# Designing a minibinder against a cupin domain

A surface built from β-strands poses an awkward chemical problem. Greasy side chains lie beside polar and charged ones, and a binder must cover the former without burying the latter unpartnered. The target here, a cupin domain-containing protein from Alphaproteobacteria, offered such a surface to a helical minibinder of 85 residues. All structures and binding outcomes described here were computed, not measured.

Target sequence: MEFRRRTLDKGAAIGPHRIDHDEVYQVVTGEGEVTSDGVTRRVGAGTTVYLYSGASVGIAQRGTRPLALVVAYPLAAPVR

Starting binder: QVSEDFLLSLIGIDELIKKAKDDAEIKSELEEVKKKFSELNKEFQNLDSPEKEINFKKKFVEAAKKFIEIVKKIRKEFFPDFFKQ

In silico complex, binder last:
Amino acid sequence: MEFRRRTLDKGAAIGPHRIDHDEVYQVVTGEGEVTSDGVTRRVGAGTTVYLYSGASVGIAQRGTRPLALVVAYPLAAPVR
Amino acid sequence: QVSEDFLLSLIGIDELIKKAKDDAEIKSELEEVKKKFSELNKEFQNLDSPEKEINFKKKFVEAAKKFIEIVKKIRKEFFPDFFKQ
Repeated sequence: MEFRRRTLDKGAAIGPHRIDHDEVYQVVTGEGEVTSDGVTRRVGAGTTVYLYSGASVGIAQRGTRPLALVVAYPLAAPVR
Repeated sequence: QVSEDFLLSLIGIDELIKKAKDDAEIKSELEEVKKKFSELNKEFQNLDSPEKEINFKKKFVEAAKKFIEIVKKIRKEFFPDFFKQ
């Protein structure tokens, strides 16, 4: 399992990118929007979402505070 | 059918609990993991030492691993073709 912390400052966004593993996000501070394969969900502190492997995922900060989230995903690579 | 597949690429834990209403074991597991994530959100506000940060990371990874296992169980039960190898 990998662990990452991500912080998006006001107005920041991570553009769509394909993920190759399932991911769990928990928003710890701030608010934002998570887009997966064109579907957008508003998220805020305490929100936990699941993202499926193969999805095209984007994240955008919203509101007045930086968006901080923690991410966990499995390390296993399926094939070389 | 397409919208259901599209919804499953991004889903919140509360929506999963609603979808699991007819499976008491899965619902109970999701509620337990939801409690762990709620506790972790509170602990994040109090990460004032390296020991607490290490403990937070460890607990979050453990909760996330369990959540992933539950979601795979749900998808195998409701979408068996999705897990073909």

The starting design laid its third and fourth helices against the target's strands, while the loop after its first helix made backbone hydrogen bonds to the target. Each variant was built on and compared with the template, meaning the best design so far. Edits always refer to binder residues.

1. Leu8Tyr/Ile13Thr/Phe37Tyr. Leu8 grazed the target's Tyr52, Ile13 made a backbone hydrogen bond to its Thr48, and Phe37 lay against its Val24, Gln26 and Thr48. The variant was predicted to reduce affinity. Neither Tyr8 nor Thr13 held a steady contact, and Tyr37 stopped packing against Gln26 while keeping a backbone hydrogen bond to it. Weaker anchoring around the binder's loop may have contributed.

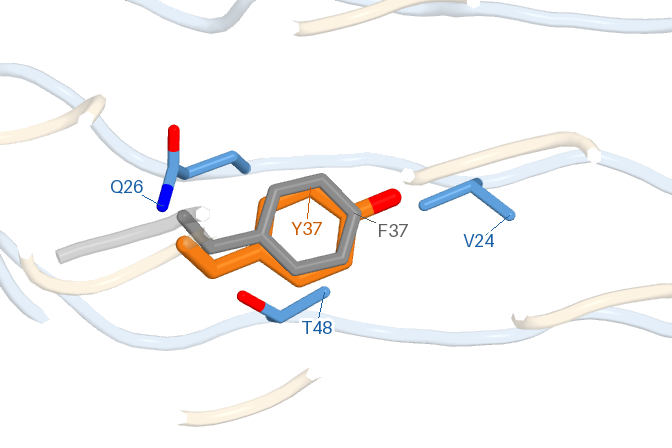
Phe37Tyr beside the target's Val24, Gln26 and Thr48, with the old side chain gray, the new one orange and target residues blue. Each close-up shows one of several predicted models, with close polar atoms joined by dashes; the discussion ignores those that don't recur across predictions.

2. Phe6Ala/Phe56Leu/Lys57Glu. Phe6 rested on the target's Asp37 and Val39, Phe56 on its Phe3 and Val70, and Lys57 on its Phe3. In the model, these edits seemed to leave complex formation unaffected. Ala6 only brushed Val39, Leu56 lost contact, and Glu57 still met Phe3. Both rings appeared dispensable, although new hydrogen bonds from the binder's Asn41 may have compensated.

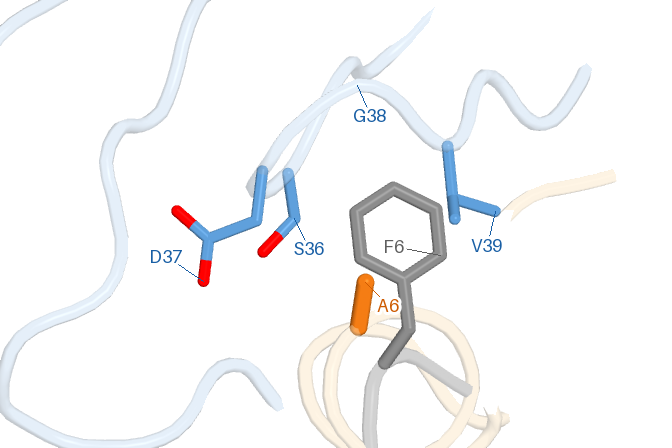
Phe6Ala near the target's Ser36, Asp37 and Val39.

3. Leu40Phe/Phe60Leu/Arg75Met. Leu40 skimmed the target's Gln26, Phe60 spanned its Phe3, Gln26, Val70, Val71 and Ala72, and Arg75 leaned on its Tyr52. With these edits in place, predicted binding was weaker than the template's. Phe40 and Met75 found no lasting partner, and Leu60 reached only Phe3 and Val70. Leucine probably covered this broad patch less well than a flat ring, though no edit was tested alone.

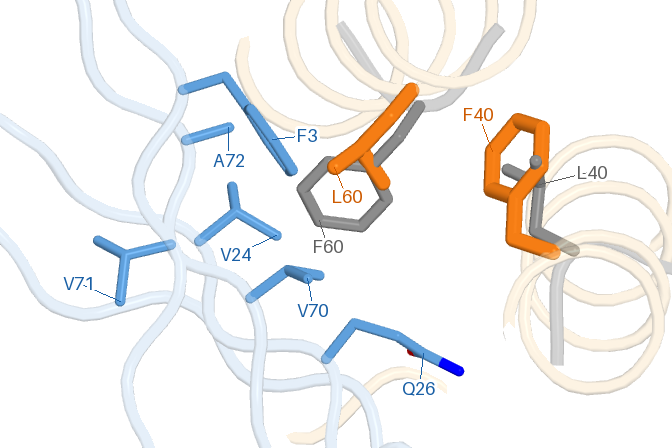
Phe60Leu and Leu40Phe with the target's Phe3, Gln26, Val70 and Ala72.

4. Gly12Ala/Phe37Val/Ala64Ser. Gly12 lay loosely by the target's Arg41, Thr48 and Val49, Phe37 covered its Val24, Gln26 and Thr48, and Ala64 touched its Val24. Computed binding held steady. Ala12 stayed just as loose, Ser64 still met Val24, and Val37 kept the Thr48 contact and the backbone bond to Gln26. Position 37 apparently did not require a ring.

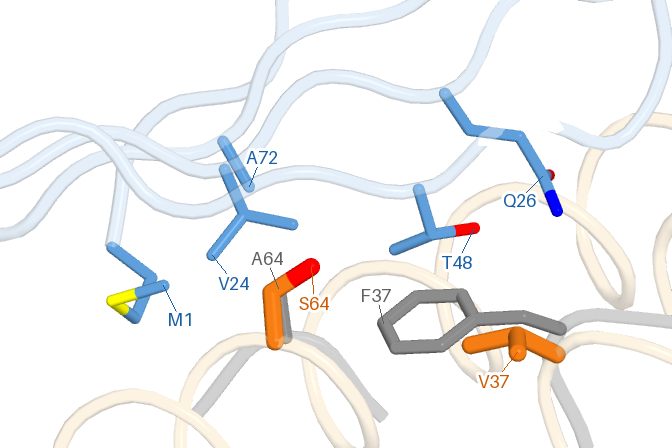
Phe37Val and Ala64Ser by the target's Val24, Gln26 and Thr48.

5. Ser9Asp/Phe37Asn/Val61Ala/Ile68Phe. Ser9 hydrogen-bonded to the target's Ser36 and Tyr52, and Phe37 covered its Val24, Gln26 and Thr48. Val61 met the target's Met1 and Phe3, and Ile68 its Met1, Val24 and Tyr50. The combination was predicted to lower affinity sharply. Asp9 sat near the target's like-charged Asp37, Asn37 traded the Val24 contact for polar bonding, and Ala61 lost touch. Phe68 reached further, to the target's Asp22, Tyr73 and Pro74 among others, but repulsion and lost greasy contact may have outweighed that.

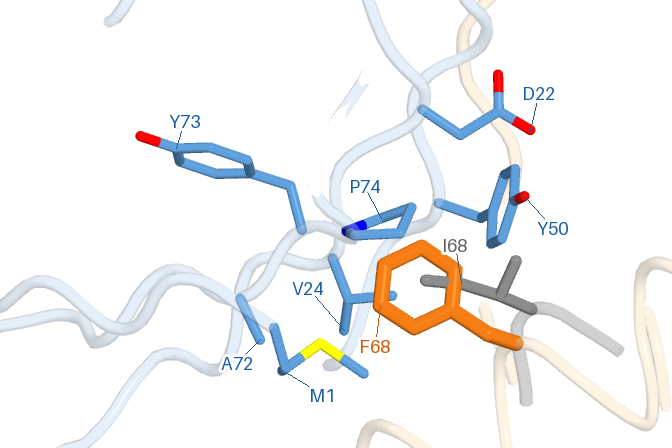
Ile68Phe among the target's Met1, Asp22, Val24, Tyr50 and Pro74.

6. Leu10Phe/Phe60Trp/Arg75Pro. Leu10 nestled among the target's Val34, Ser36, Arg41, Val49 and Leu51, Phe60 occupied the patch around its Phe3 and Val70, and Arg75 touched its Tyr52. The modelled edits seemed to disfavor complex formation. Phe10 kept the same neighbors, Trp60 added the target's Val24 and Tyr25 and a hydrogen bond to its Gln26, and Pro75 lost contact. The larger rings may have crowded their sites, or proline may have disturbed the fourth helix.

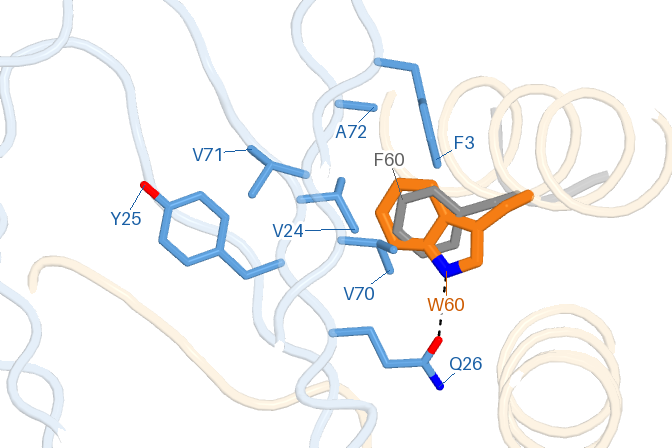
Phe60Trp against the target's Phe3, Val24, Tyr25, Gln26 and Val70.

7. Leu8Lys/Gly12Glu/Ser38Asp/Phe78Tyr. Leu8 grazed the target's Tyr52, Gly12 its Arg41, Thr48 and Val49, and Ser38 its Gln26, while Phe78 had no steady partner. With these edits, predicted binding was stronger, and the variant became the template. Glu12 settled against the target's Thr47 and Val49, plausibly supplying surface that glycine lacked, while the other new residues stayed marginal or out of contact. The binder's Lys72 gained a salt bridge to the target's Asp22, and Ser9 lost its hydrogen bonds. Both shifts had also occurred in variant 1, so neither explained the gain alone.

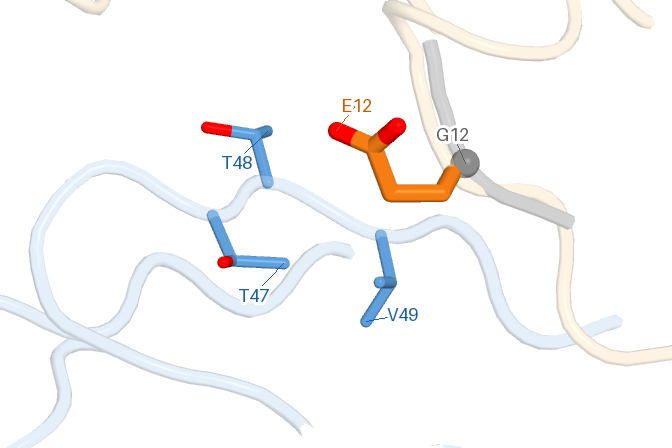
Gly12Glu beside the target's Thr47, Thr48 and Val49.

8. Lys8Arg/Lys57Glu/Val71Leu. Lys8 hovered near the target's Asp37 and Tyr52, Lys57 touched its Phe3, and the binder's Val71 rested on the target's Tyr50. Computed binding was essentially unchanged. Arg8 remained peripheral, Glu57 and Leu71 kept their partners, and Lys72 lost its salt bridge. As in variant 2, position 57 tolerated a charge reversal, probably because it met Phe3 through the side chain's hydrocarbon stem.

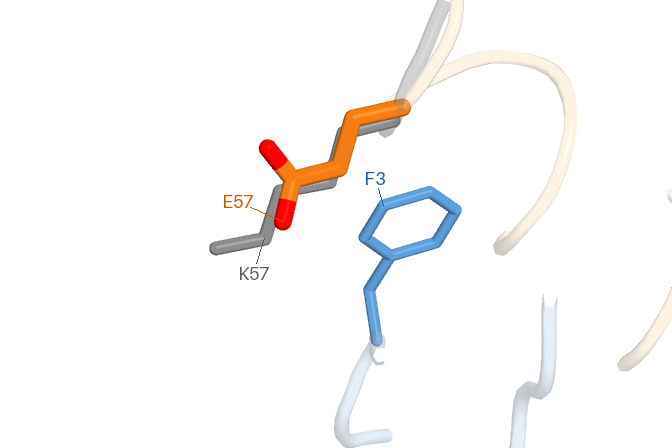
Lys57Glu next to the target's Phe3.

9. Phe44Ile/Phe60Trp/Phe67Asn/Val71Met. Phe44 lay on the target's Arg5 and Val28, and Phe60 on the patch around its Phe3. Phe67 covered the target's Val24, Thr48, Val49 and Tyr50, and the binder's Val71 also met Tyr50. This set was predicted to be strongly affinity-reducing. Ile44 and Met71 kept their partners and Trp60 again spread wider, but Asn67 retained only Val24. Replacing that ring with a small amide likely left greasy surface uncovered.

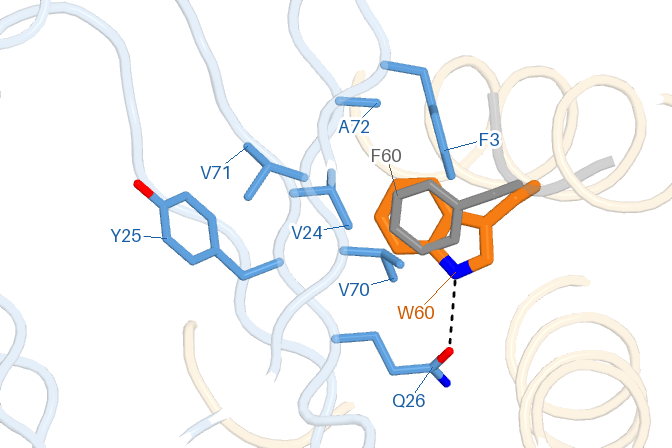
Phe60Trp with the target's Phe3, Gln26, Val70 and Ala72.

10. Lys8Tyr/Leu10Phe/Phe44Leu/Ala64Leu. Lys8 sat loosely by the target's Asp37 and Tyr52, and Leu10 among its Val34, Arg41, Val49 and Leu51. Phe44 met the target's Arg5 and Val28, and Ala64 its Val24. In the prediction, these edits seemed to disfavor the complex heavily. Tyr8 reached the target's Val39, Phe10 exchanged Val34 for Ser36, Leu44 kept its partners, and Leu64 added the target's Ala72. Bulk at positions 10 and 64 may have pushed the surfaces apart, since Val24 and Val70 on the target also lost contact with Phe37 and Phe56, respectively.

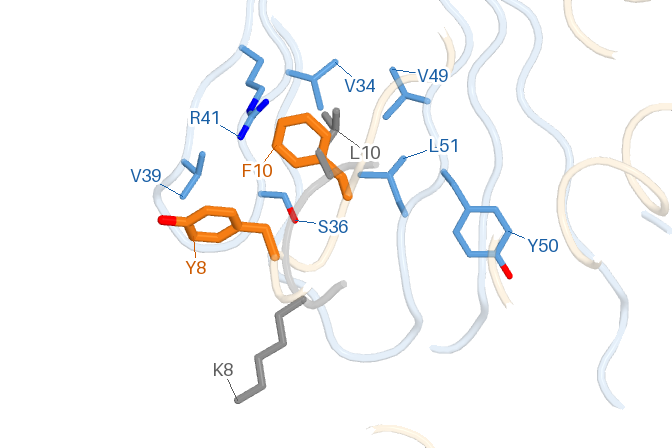
Leu10Phe and Lys8Tyr near the target's Val34, Val39, Arg41, Val49 and Leu51.

11. Phe56Leu/Lys57Gln/Phe67Arg. Phe56 and Lys57 both touched the target's Phe3, Phe56 also met its Val70, and Phe67 covered its Val24 and Thr48 through Tyr50. With these substitutions, modelled binding was far weaker. Leu56 lost contact, Gln57 kept Phe3, and Arg67 merely brushed Tyr50. Phe56Leu and another edit at position 57 had been tolerated in variant 2, so suspicion fell on Arg67, a charge poorly suited to this largely nonpolar patch.

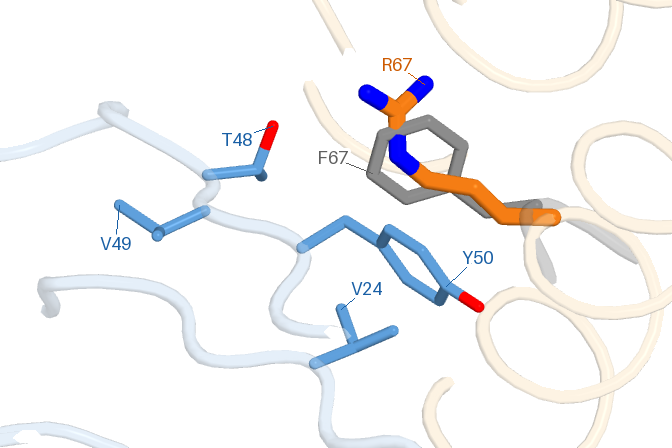
Phe67Arg by the target's Val24, Thr48, Val49 and Tyr50.

12. Glu15Arg/Val61Glu/Arg75Ala. Glu15 formed a salt bridge with the target's Arg41, Val61 touched its Met1 and Phe3, and Arg75 hydrogen-bonded to its Tyr50. Predicted binding stayed level with the template. Arg15 lay against Arg41 despite their like charges, Glu61 kept both partners, and Ala75 made no steady contact. The lost polar interactions were apparently worth little, perhaps because water competed for them.

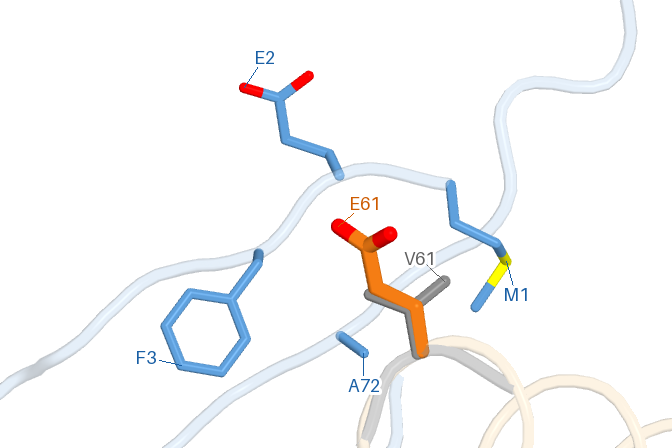
Val61Glu beside the target's Met1, Glu2 and Phe3.

13. Phe44Leu/Phe60Leu/Lys72Arg. Phe44 rested on the target's Arg5 and Val28, Phe60 stretched from its Phe3 to its Ala72, and Lys72 paired with its Asp22. The variant was computed to cut affinity severely. Arg72 preserved the salt bridge, but Leu44 lost Arg5 and Leu60 again reached only Phe3 and Val70. The two missing rings were the likely cause, in unknown proportion.

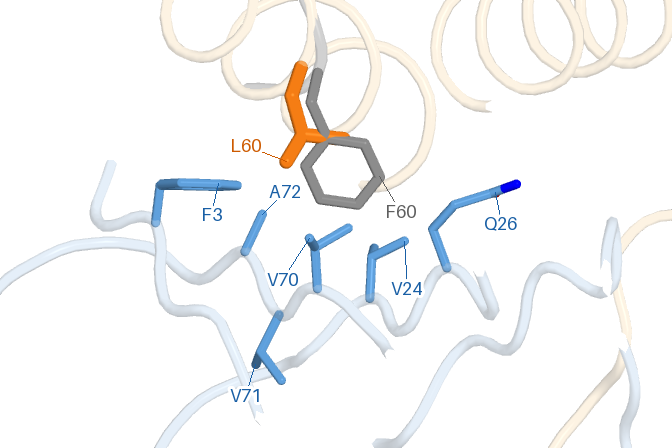
Phe60Leu with the target's Phe3, Gln26, Val70, Val71 and Ala72.

14. Ser9Thr/Val61Ala/Phe83Ile. Ser9 lightly touched the target's Ser36, Arg41 and Tyr50, Val61 met its Met1 and Phe3, and Phe83 had no stable contact. These edits seemed to make no real difference to the modelled complex. Thr9 stayed marginal, Ala61 kept only Met1, and Ile83 remained unengaged. This suggested that Val61Ala was not the main problem in variant 5.

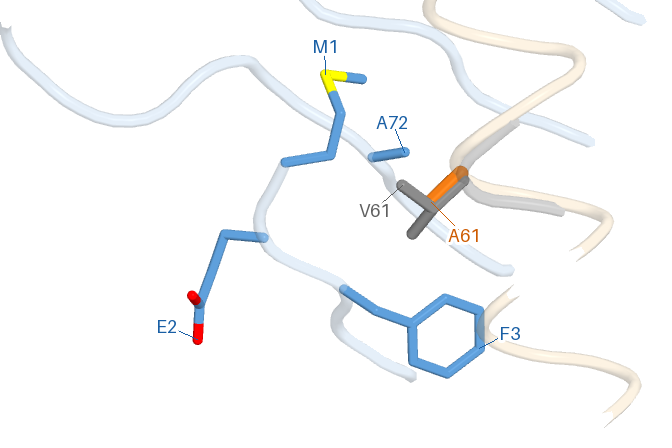
Val61Ala near the target's Met1 and Phe3.

15. Leu10Val/Ile11Val/Val61Met. Leu10 sat among the target's Val34, Arg41, Val49 and Leu51, Ile11 lay against its Tyr50 with a backbone hydrogen bond, and Val61 touched its Met1 and Phe3. With this trio in place, predicted binding was stronger, and the variant became the template. Val10 added the target's Thr35 and Ser36 and a backbone hydrogen bond to its Arg41. Val11 held on to Tyr50, and Met61 added the target's Glu2. Valine is compact and favors extended backbones, so the loop may have seated more closely, although Met61 could share the credit.

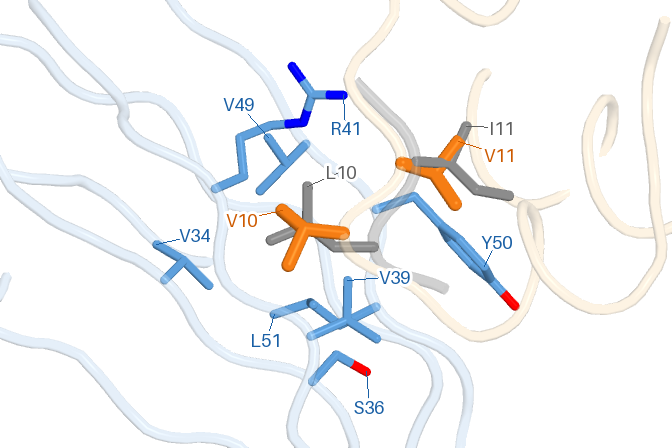
Leu10Val and Ile11Val against the target's Val34, Ser36, Arg41, Val49, Tyr50 and Leu51.

16. Lys8Glu/Phe56Leu/Phe60Ser/Ile68Phe. Lys8 touched the target's Tyr52 and made a backbone hydrogen bond to its Ser36. Phe56 and Phe60 shared the patch around the target's Phe3 and Val70, and Ile68 met its Asp22, Val24 and Tyr50. Computed binding deteriorated steeply. Glu8 formed a salt bridge with the target's Arg41 and Phe68 spread widely, but Leu56 lost contact and Ser60 kept only Phe3. Stripping both rings from one hydrophobic patch probably outweighed the additions.

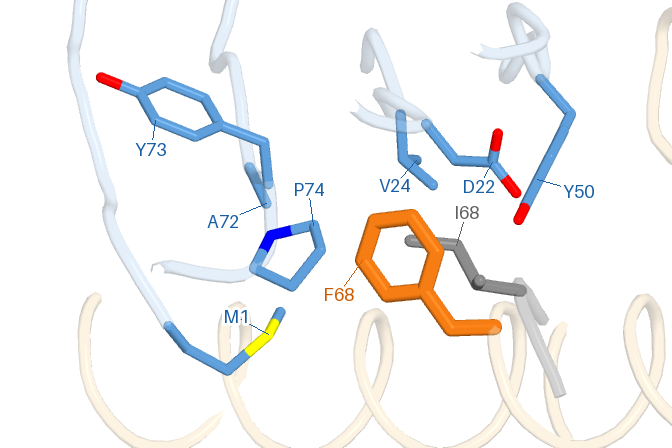
Ile68Phe with the target's Asp22, Val24, Tyr50, Tyr73 and Pro74.

The best design overall was variant 15, which carried Leu8Lys/Leu10Val/Ile11Val/Gly12Glu/Ser38Asp/Val61Met/Phe78Tyr relative to the start. It was predicted to bind far better than the starting design, with a confidently modelled interface.

Final binder: QVSEDFLKSVVEIDELIKKAKDDAEIKSELEEVKKKFDELNKEFQNLDSPEKEINFKKKFMEAAKKFIEIVKKIRKEYFPDFFKQ

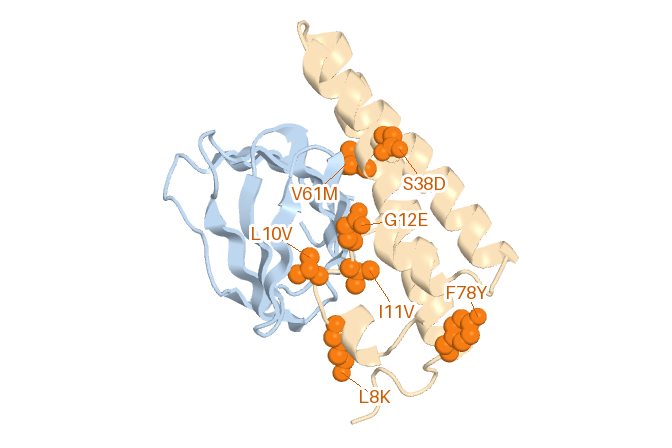
The whole final complex, with the target pale blue, the binder pale orange and side chains that differ from the start as orange spheres.

The predictions favored phenylalanine at three binder positions: Phe60 over the target's Phe3, Gln26 and Val70 through Ala72, Phe67 over its Val24 and Thr48 through Tyr50, and Phe44 against its Arg5 and Val28. Every variant that replaced one fared worse, though always alongside other edits. They also favored a close-fitting loop, with compact Val10 beside the target's Val34, Val49 and Leu51, Glu12 against its Thr47 and Val49, and backbone hydrogen bonds from Val11 and Ile13 to its Tyr50 and Thr48. Position 64 appeared to suit a small side chain. Methionine served well at position 61, but that position, like 15, 57 and 75, tolerated quite different chemistry.

The models argued against polar or charged residues at position 67, anything smaller or larger than phenylalanine at 60, extra bulk at 10, 64 or 68, and probably an acid at 9, near the target's Asp37. Side chains that fitted the hydrophobic patches appeared to matter more than wider reach or any single salt bridge.